Researcher: A lone histidine sits in a helical binding site on our target, a lysozyme inhibitor LprI N-terminal domain-containing protein from Gammaproteobacteria.

The target sequence is: MIKLWIKTVFTIVSLWIISSNAVAINTCNSTSGDHQEMILCIQNETASVESQVKKIVSESGEYYGIYKDFYTKQRLAIHEKCSLYINLGGQRGELFMAQCELDGVISLELFVKQYTDDLDNT

The starting minibinder is: MIERLKELAKEALEEQGIEVLELELDLDEETNIAYVKAKITPESADIKHIYVKYDDEDDLFFMSAGAIIYEDENGDYIIYVSLIVWGLD

Predicted structure:
Amino acid sequence: MIKLWIKTVFTIVSLWIISSNAVAINTCNSTSGDHQEMILCIQNETASVESQVKKIVSESGEYYGIYKDFYTKQRLAIHEKCSLYINLGGQRGELFMAQCELDGVISLELFVKQYTDDLDNT
Amino acid sequence: MIERLKELAKEALEEQGIEVLELELDLDEETNIAYVKAKITPESADIKHIYVKYDDEDDLFFMSAGAIIYEDENGDYIIYVSLIVWGLD
């Protein structure tokens, strides 16, 4: 009985983690009723996340060149991957691409923070 | 700095095949995000795959965080681009 409930709770928590990635689109939806404004909202959030990564890179001292080269390559790769959504076409394609890019730069920020922490712990 | 950044942004858009008629740029100096809004030709509005970048290894470089093309209330075609700018003092 208790072991079954623990498995159920763990499954629910896992679903919450997956659902968290969709919150950014929902937040921009509730702020804007218009497709254009929703895309601009998502793109502005993407720029805000990238500004945080840029700050980490700018403050990286001797690692600046390595971080800048890595960031530049990863950002281009994110754009190329997310551009696959152009094939969906229309407003759906634009939304999915914008969300894909936001998710991509969030993941990039998390990696850069983790790598920086790993360097500091050596 | 703003006028040079406007010139470079226009050139970067034109390298993507976007014909720029007018361009405004607003630089947020706290974040170094340049918000670009440009009036473009209707022929340019069909371009789907937009990645704006510039790299002057000695001075400035920037990359787009995103781009969208839309028609405004006046019937003009607009591209909006957020640029992450590096090399600012």

How should I read the comparisons?

Modeller: The structures are computed, and every verdict on binding is a prediction drawn from those modelled interfaces, with nothing measured. Each candidate is built from and compared with the current lead, initially the starting design, which lays strands and loops against the target's helices.

Researcher: What does V to Q at position 85 of the binder do?

Modeller: It is expected to reduce affinity sharply. Binder V85, on strand 5, only grazes target K54, yet the candidate has no reliable bound pose. So light a contact doesn't explain the loss, though glutamine may support the strand less well than beta-branched valine.

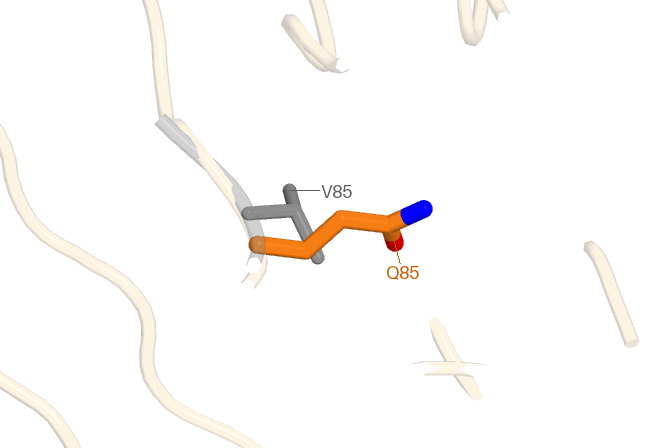
V to Q at position 85, overlaid on the earlier pose, with the old side chain gray and the new orange; target residues, otherwise blue, are too distant to appear. Throughout, dashed lines are the polar contacts of just the one model drawn; some don't hold up in repeat predictions, and the text doesn't count them.

Researcher: How about A to L at position 67 with I to V at position 68?

Modeller: The pair is expected to reduce affinity greatly. On strand 4, binder A67 makes a backbone hydrogen bond to target Q43, and binder I68 rests against target I39, L40 and Q43. The new placement is uncertain. Leucine might crowd the bond, or valine might cover the hydrophobic patch less fully.

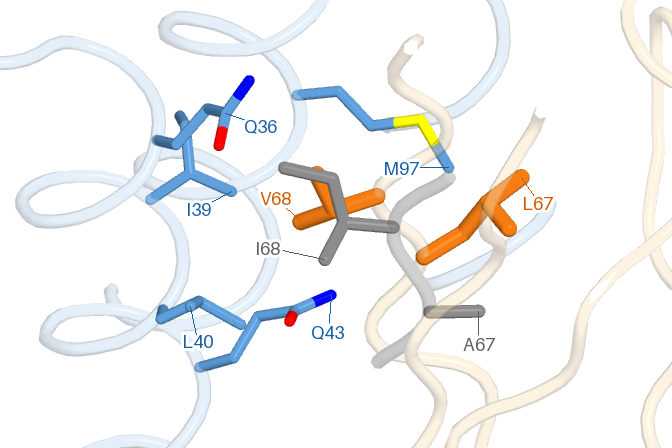
A to L at position 67 and I to V at position 68, beside target I39, L40 and Q43.

Researcher: And I to D at position 50 with M to V at position 63?

Modeller: Expect much reduced affinity. Binder I50, in a loop, hydrogen-bonds through backbone to target H79, while binder M63 on strand 4 lies against target Y71 and T72. No dependable pose emerges. The added charge could unsettle the loop, or valine could lack methionine's reach.

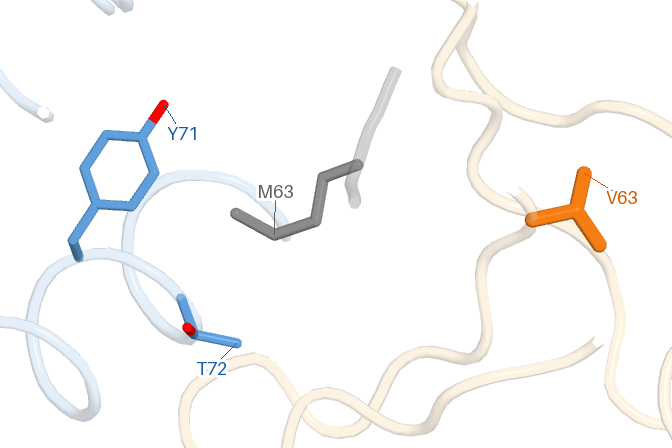
M to V at position 63, overlaid on the earlier pose near target Y71 and T72.

Researcher: What about M to Y at position 63 with W to K at position 86?

Modeller: This candidate is expected to reduce affinity, and its contacts can't be assigned. Binder W86 on strand 5 spreads across target K54, V57, Y64 and Y71. Lysine probably cannot replace that broad ring surface, although tyrosine in place of binder M63 may also contribute.

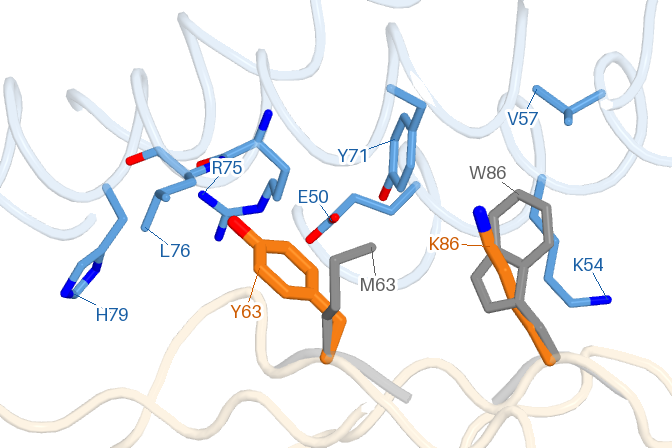
M to Y at position 63 and W to K at position 86, overlaid on the earlier pose near target K54, V57, Y71 and R75.

Researcher: Suppose we combine K to R at position 48 and I to L at position 84.

Modeller: Reduced affinity is expected. Binder K48 leans from its loop onto target I86, and binder I84 on strand 5 fits among target A47, E50 and K54. The substitutions preserve charge and hydrophobicity, yet leave the pose unresolved, so side-chain shape may matter at either site.

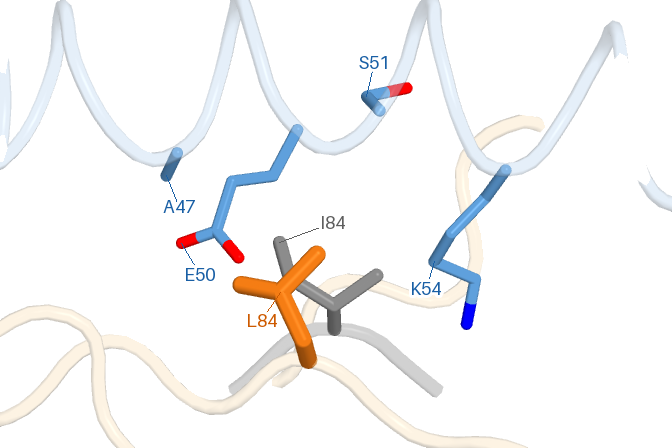
I to L at position 84, with target A47, E50, S51 and K54.

Researcher: What does I to Y at position 84 do alone?

Modeller: It is expected to reduce affinity severely, with no convincing bound arrangement. The space binder I84 occupies against target A47, E50 and K54 is probably too tight for a long aromatic side chain.

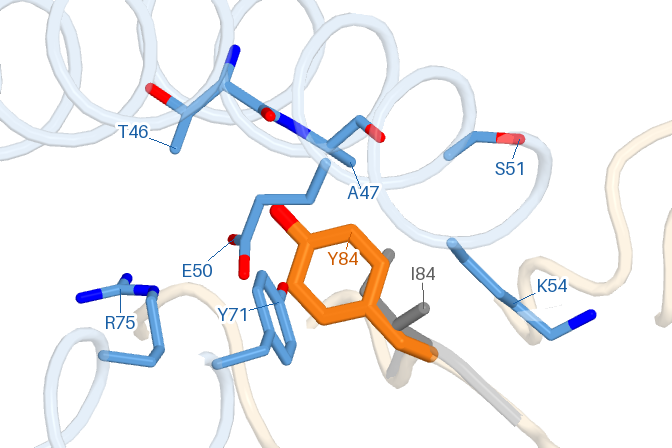
I to Y at position 84, overlaid on the earlier pose near target A47, E50, K54 and Y71.

Researcher: Consider A to F at position 65 with V to F at position 85.

Modeller: Together they are expected to reduce affinity by a wide margin. Binder A65 on strand 4 sits against target A47 and makes a backbone hydrogen bond to target R75. Phenylalanine could obstruct that close approach, but with no trustworthy pose, I can't separate its effect from replacing binder V85.

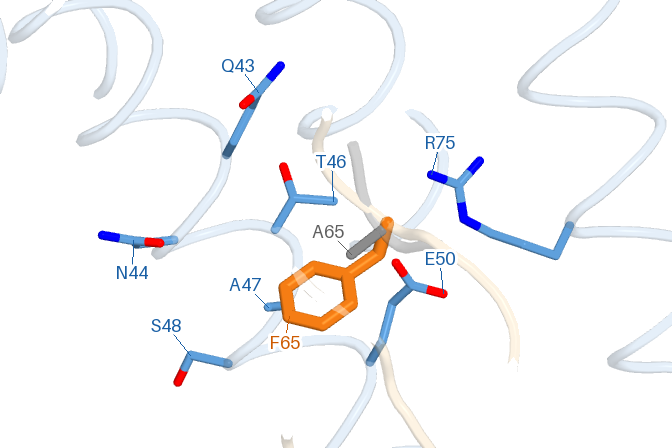
A to F at position 65, overlaid on the earlier pose near target T46, A47, E50 and R75.

Researcher: How does M to F at position 63 fare by itself?

Modeller: A large reduction in affinity is expected. Binder M63 fits against target Y71 and T72, whereas the phenylalanine candidate cannot be placed reliably. Since valine and tyrosine here also appear in losing candidates, I infer that a flexible, unbranched chain suits this surface.

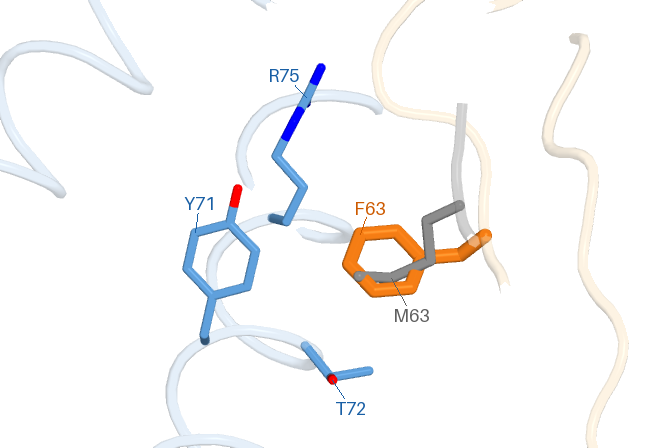
M to F at position 63, with target Y71, T72 and R75.

Researcher: And A to D at position 65?

Modeller: That is expected to reduce affinity steeply. The contacts of binder A65 with target A47 and R75 give way to an uncertain pose. Although the arginine is positive, target E50 is also close, so aspartate may suffer repulsion as well as the cost of burying a charge.

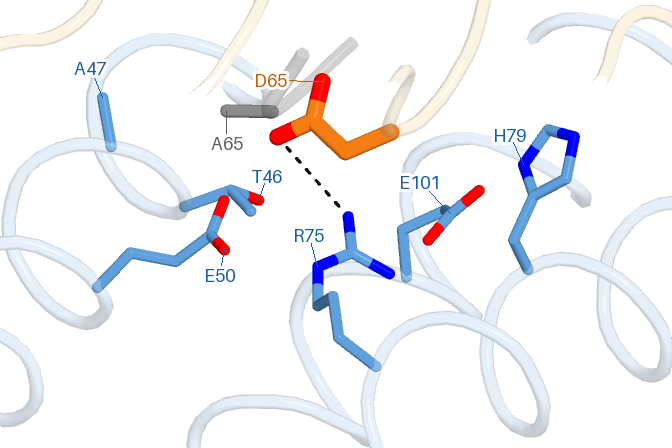
A to D at position 65, with target A47, E50 and R75.

Researcher: What happens with F to P at position 61 and A to W at position 67?

Modeller: They are expected to reduce affinity heavily, and the binding geometry is unclear. Binder F61 rests on target K68. Proline removes that ring and a backbone hydrogen-bond donor, possibly distorting strand 4, while tryptophan may be too bulky where binder A67 approaches target Q43.

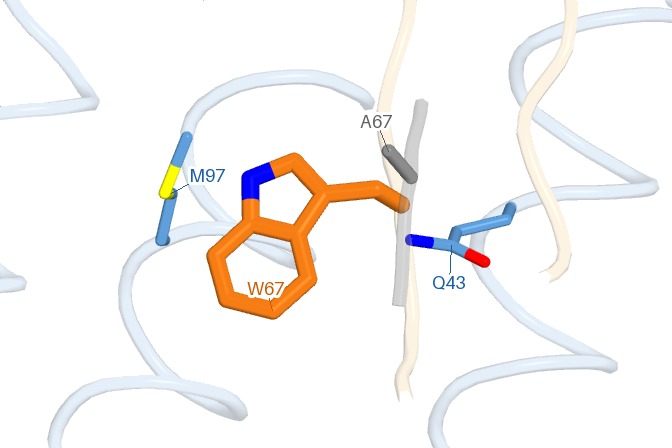
A to W at position 67, with target Q43 and M97.

Researcher: Take K to R at position 48 with Y to S at position 51.

Modeller: Predicted affinity is greatly reduced, with no credible pose. Binder loop residue Y51 covers target L76 and H79, a surface serine is probably too small to span. The arginine, replacing the lysine beside target I86, also occurs in another losing pair and may share responsibility.

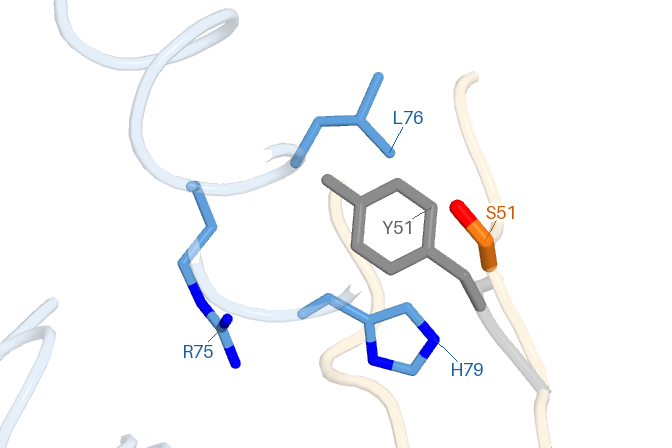
Y to S at position 51, overlaid on the earlier pose near target R75, L76 and H79.

Researcher: What of F to L at position 61 with Y to T at position 70?

Modeller: These substitutions are expected to reduce affinity substantially. They remove two rings from strand 4, binder F61 against target K68 and binder Y70 against target Q36. The new contacts are undetermined, but smaller side chains plausibly leave those spots poorly covered.

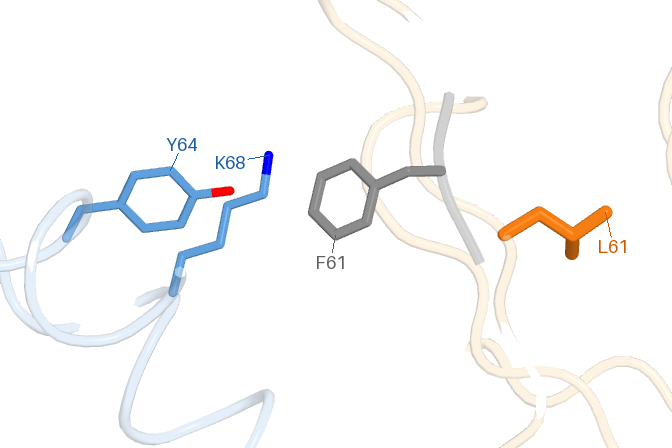
F to L at position 61, overlaid on the earlier pose near target Y64 and K68.

Researcher: How about H to N at position 49?

Modeller: This is expected to enhance affinity, and the candidate becomes the current lead. Binder H49 simply lies against target H79 and I86. Asparagine keeps the isoleucine contact and hydrogen-bonds to target H79 and S83. Its compact amide can both donate and accept hydrogen bonds, which apparently outweighs binder K48 losing touch with target I86.

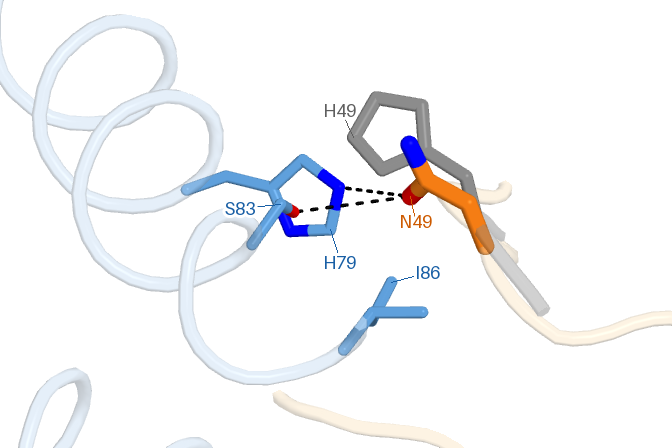
H to N at position 49, with target H79, S83 and I86.

Researcher: On that background, what about Y to H at position 51 with Y to L at position 70?

Modeller: The combination is expected to reduce affinity strongly. The binder's tyrosines meet target L76 and H79 at one site and target Q36 at the other, and their replacements yield no secure pose. Both offer less surface, and either could account for the loss.

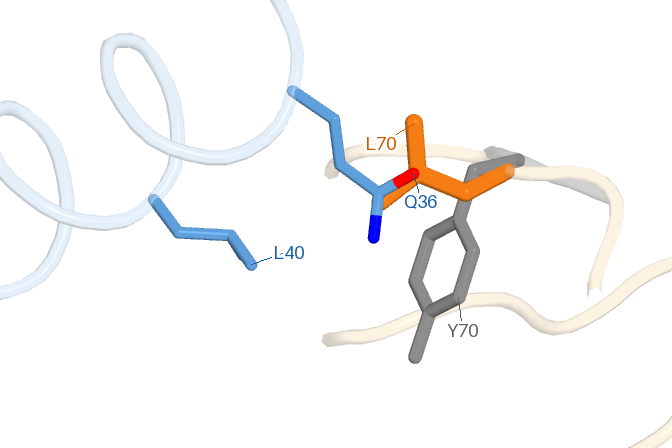
Y to L at position 70, overlaid on the earlier pose near target Q36 and L40.

Researcher: And N to G at position 32 with I to V at position 84?

Modeller: Enhanced affinity is expected, so both join N49 in the current lead. Binder position 32, on strand 2, only brushes target K54 before and after, and binder V84 retains the contacts with target A47, E50 and K54. Elsewhere, backbone hydrogen bonds appear from binder T31 to target K54 and from binder G66 to target Q43, and binder D55 gains a salt bridge with target K68. The smaller residues may let the binder settle closer, though neither can be credited alone.

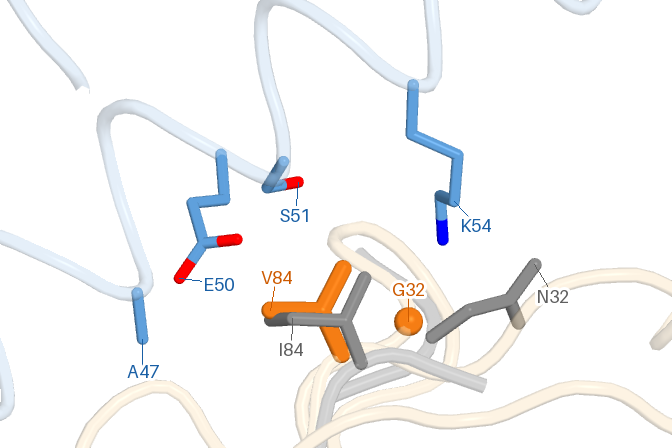
N to G at position 32 and I to V at position 84, with target A47, E50, S51 and K54.

Researcher: What does W to F at position 86 do?

Modeller: It is expected to reduce affinity. Binder F86 still meets target K54, V57 and Y71, but lacks the contacts tryptophan makes with target Y64 and K68 in the current lead. Binder T31 also loses its backbone bonds to target S51 and K54, and binder F61 leaves target T72. Added contacts from binder K48 to target I86 and binder I68 to target Q43 seem not to compensate for the smaller ring.

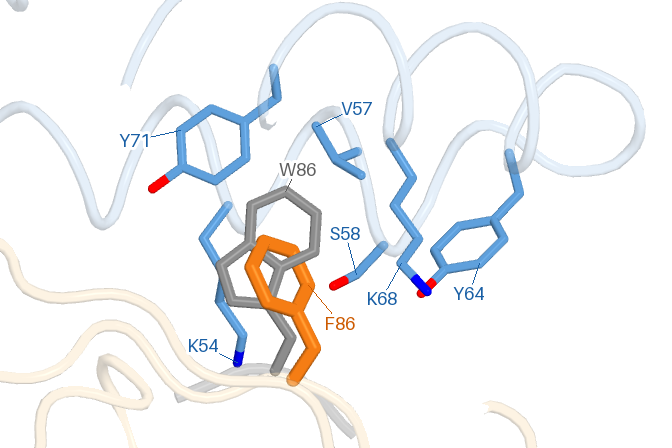
W to F at position 86, with target K54, V57, Y64, K68 and Y71.

Researcher: Consider A to S at position 65 with S to I at position 82.

Modeller: The pair is expected to enhance affinity and is carried into the current lead. Like alanine, binder S65 nestles against target T46 and A47, but it hydrogen-bonds to target E50 in place of the backbone bond to target R75. On strand 5, binder I82 trades serine's hydrogen bond to target N44 for packing against target Q43 and N44. Binder I68 gains contact with target Q36, while binder G66 and Y80 lose backbone bonds to target Q43. A small neutral hydroxyl may fit where phenylalanine and aspartate do not, but the isoleucine could equally drive the gain.

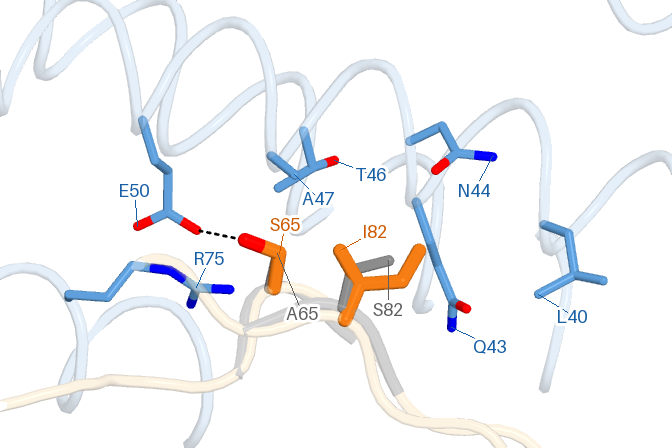
A to S at position 65 and S to I at position 82, with target Q43, N44, T46, A47 and E50.

Researcher: What happens with G to Y at position 66 and A to H at position 67?

Modeller: They are expected to reduce affinity sharply. Binder G66 hardly reaches target Q43, whereas tyrosine makes a backbone bond to it and lies against target I39, Q43, M97 and A98. However, binder H67 loses alanine's backbone bond to target Q43, and binder T31 loses its bond to target K54. The added bulk may shift the binder's seating at a cost the new contacts cannot repay.

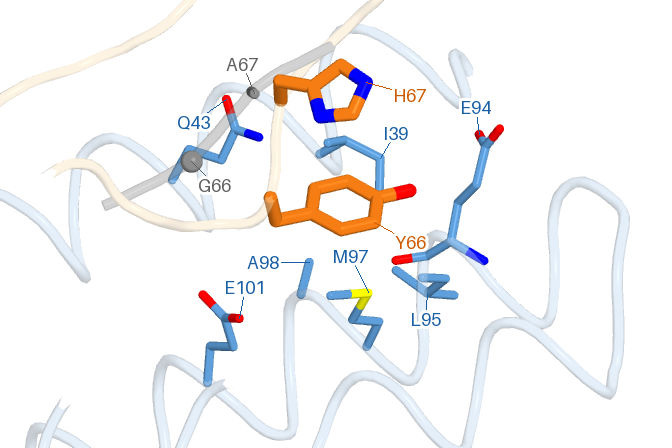
G to Y at position 66 and A to H at position 67, with target I39, Q43, M97 and A98.

Researcher: Which design comes out best overall?

Modeller: The one carrying G32, N49, S65, I82 and V84, a set expected to enhance affinity greatly over the start, with a confidently predicted interface.

Its sequence is: MIERLKELAKEALEEQGIEVLELELDLDEETGIAYVKAKITPESADIKNIYVKYDDEDDLFFMSSGAIIYEDENGDYIIYVILVVWGLD

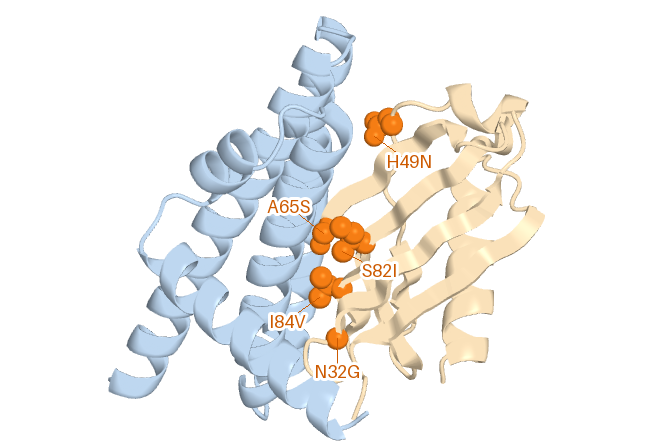
The whole final complex, with the target pale blue, the binder pale orange and side chains that differ from the start as orange spheres.

Researcher: So what does this target want from a binder?

Modeller: The predictions favor strands 4 and 5 lying close against the helices, with compact residues in the middle: binder S65 bonding to target E50, binder V84 beside target A47, and binder G66 and A67 near target Q43. Around them, they favor flexible binder M63 against target Y71 and T72, broad binder W86 over target K54, V57 and Y71, and hydrophobic binder I68 and I82 along the stretch from target Q36 to N44. In the loop, binder N49 supplies an amide for target H79 and S83.

They also favor keeping binder V85 and the aromatic Y51, F61 and Y70. They disfavor rings at binder positions 63 and 84, negative charge at 65, bulk from 65 to 67, and a smaller ring at 86. The evidence is firmest where single substitutions isolate an effect, at positions 49, 63, 84, 85 and 86 and for aspartate at 65. The other preferences, including the specific choice of V84 and S65, rest on paired changes.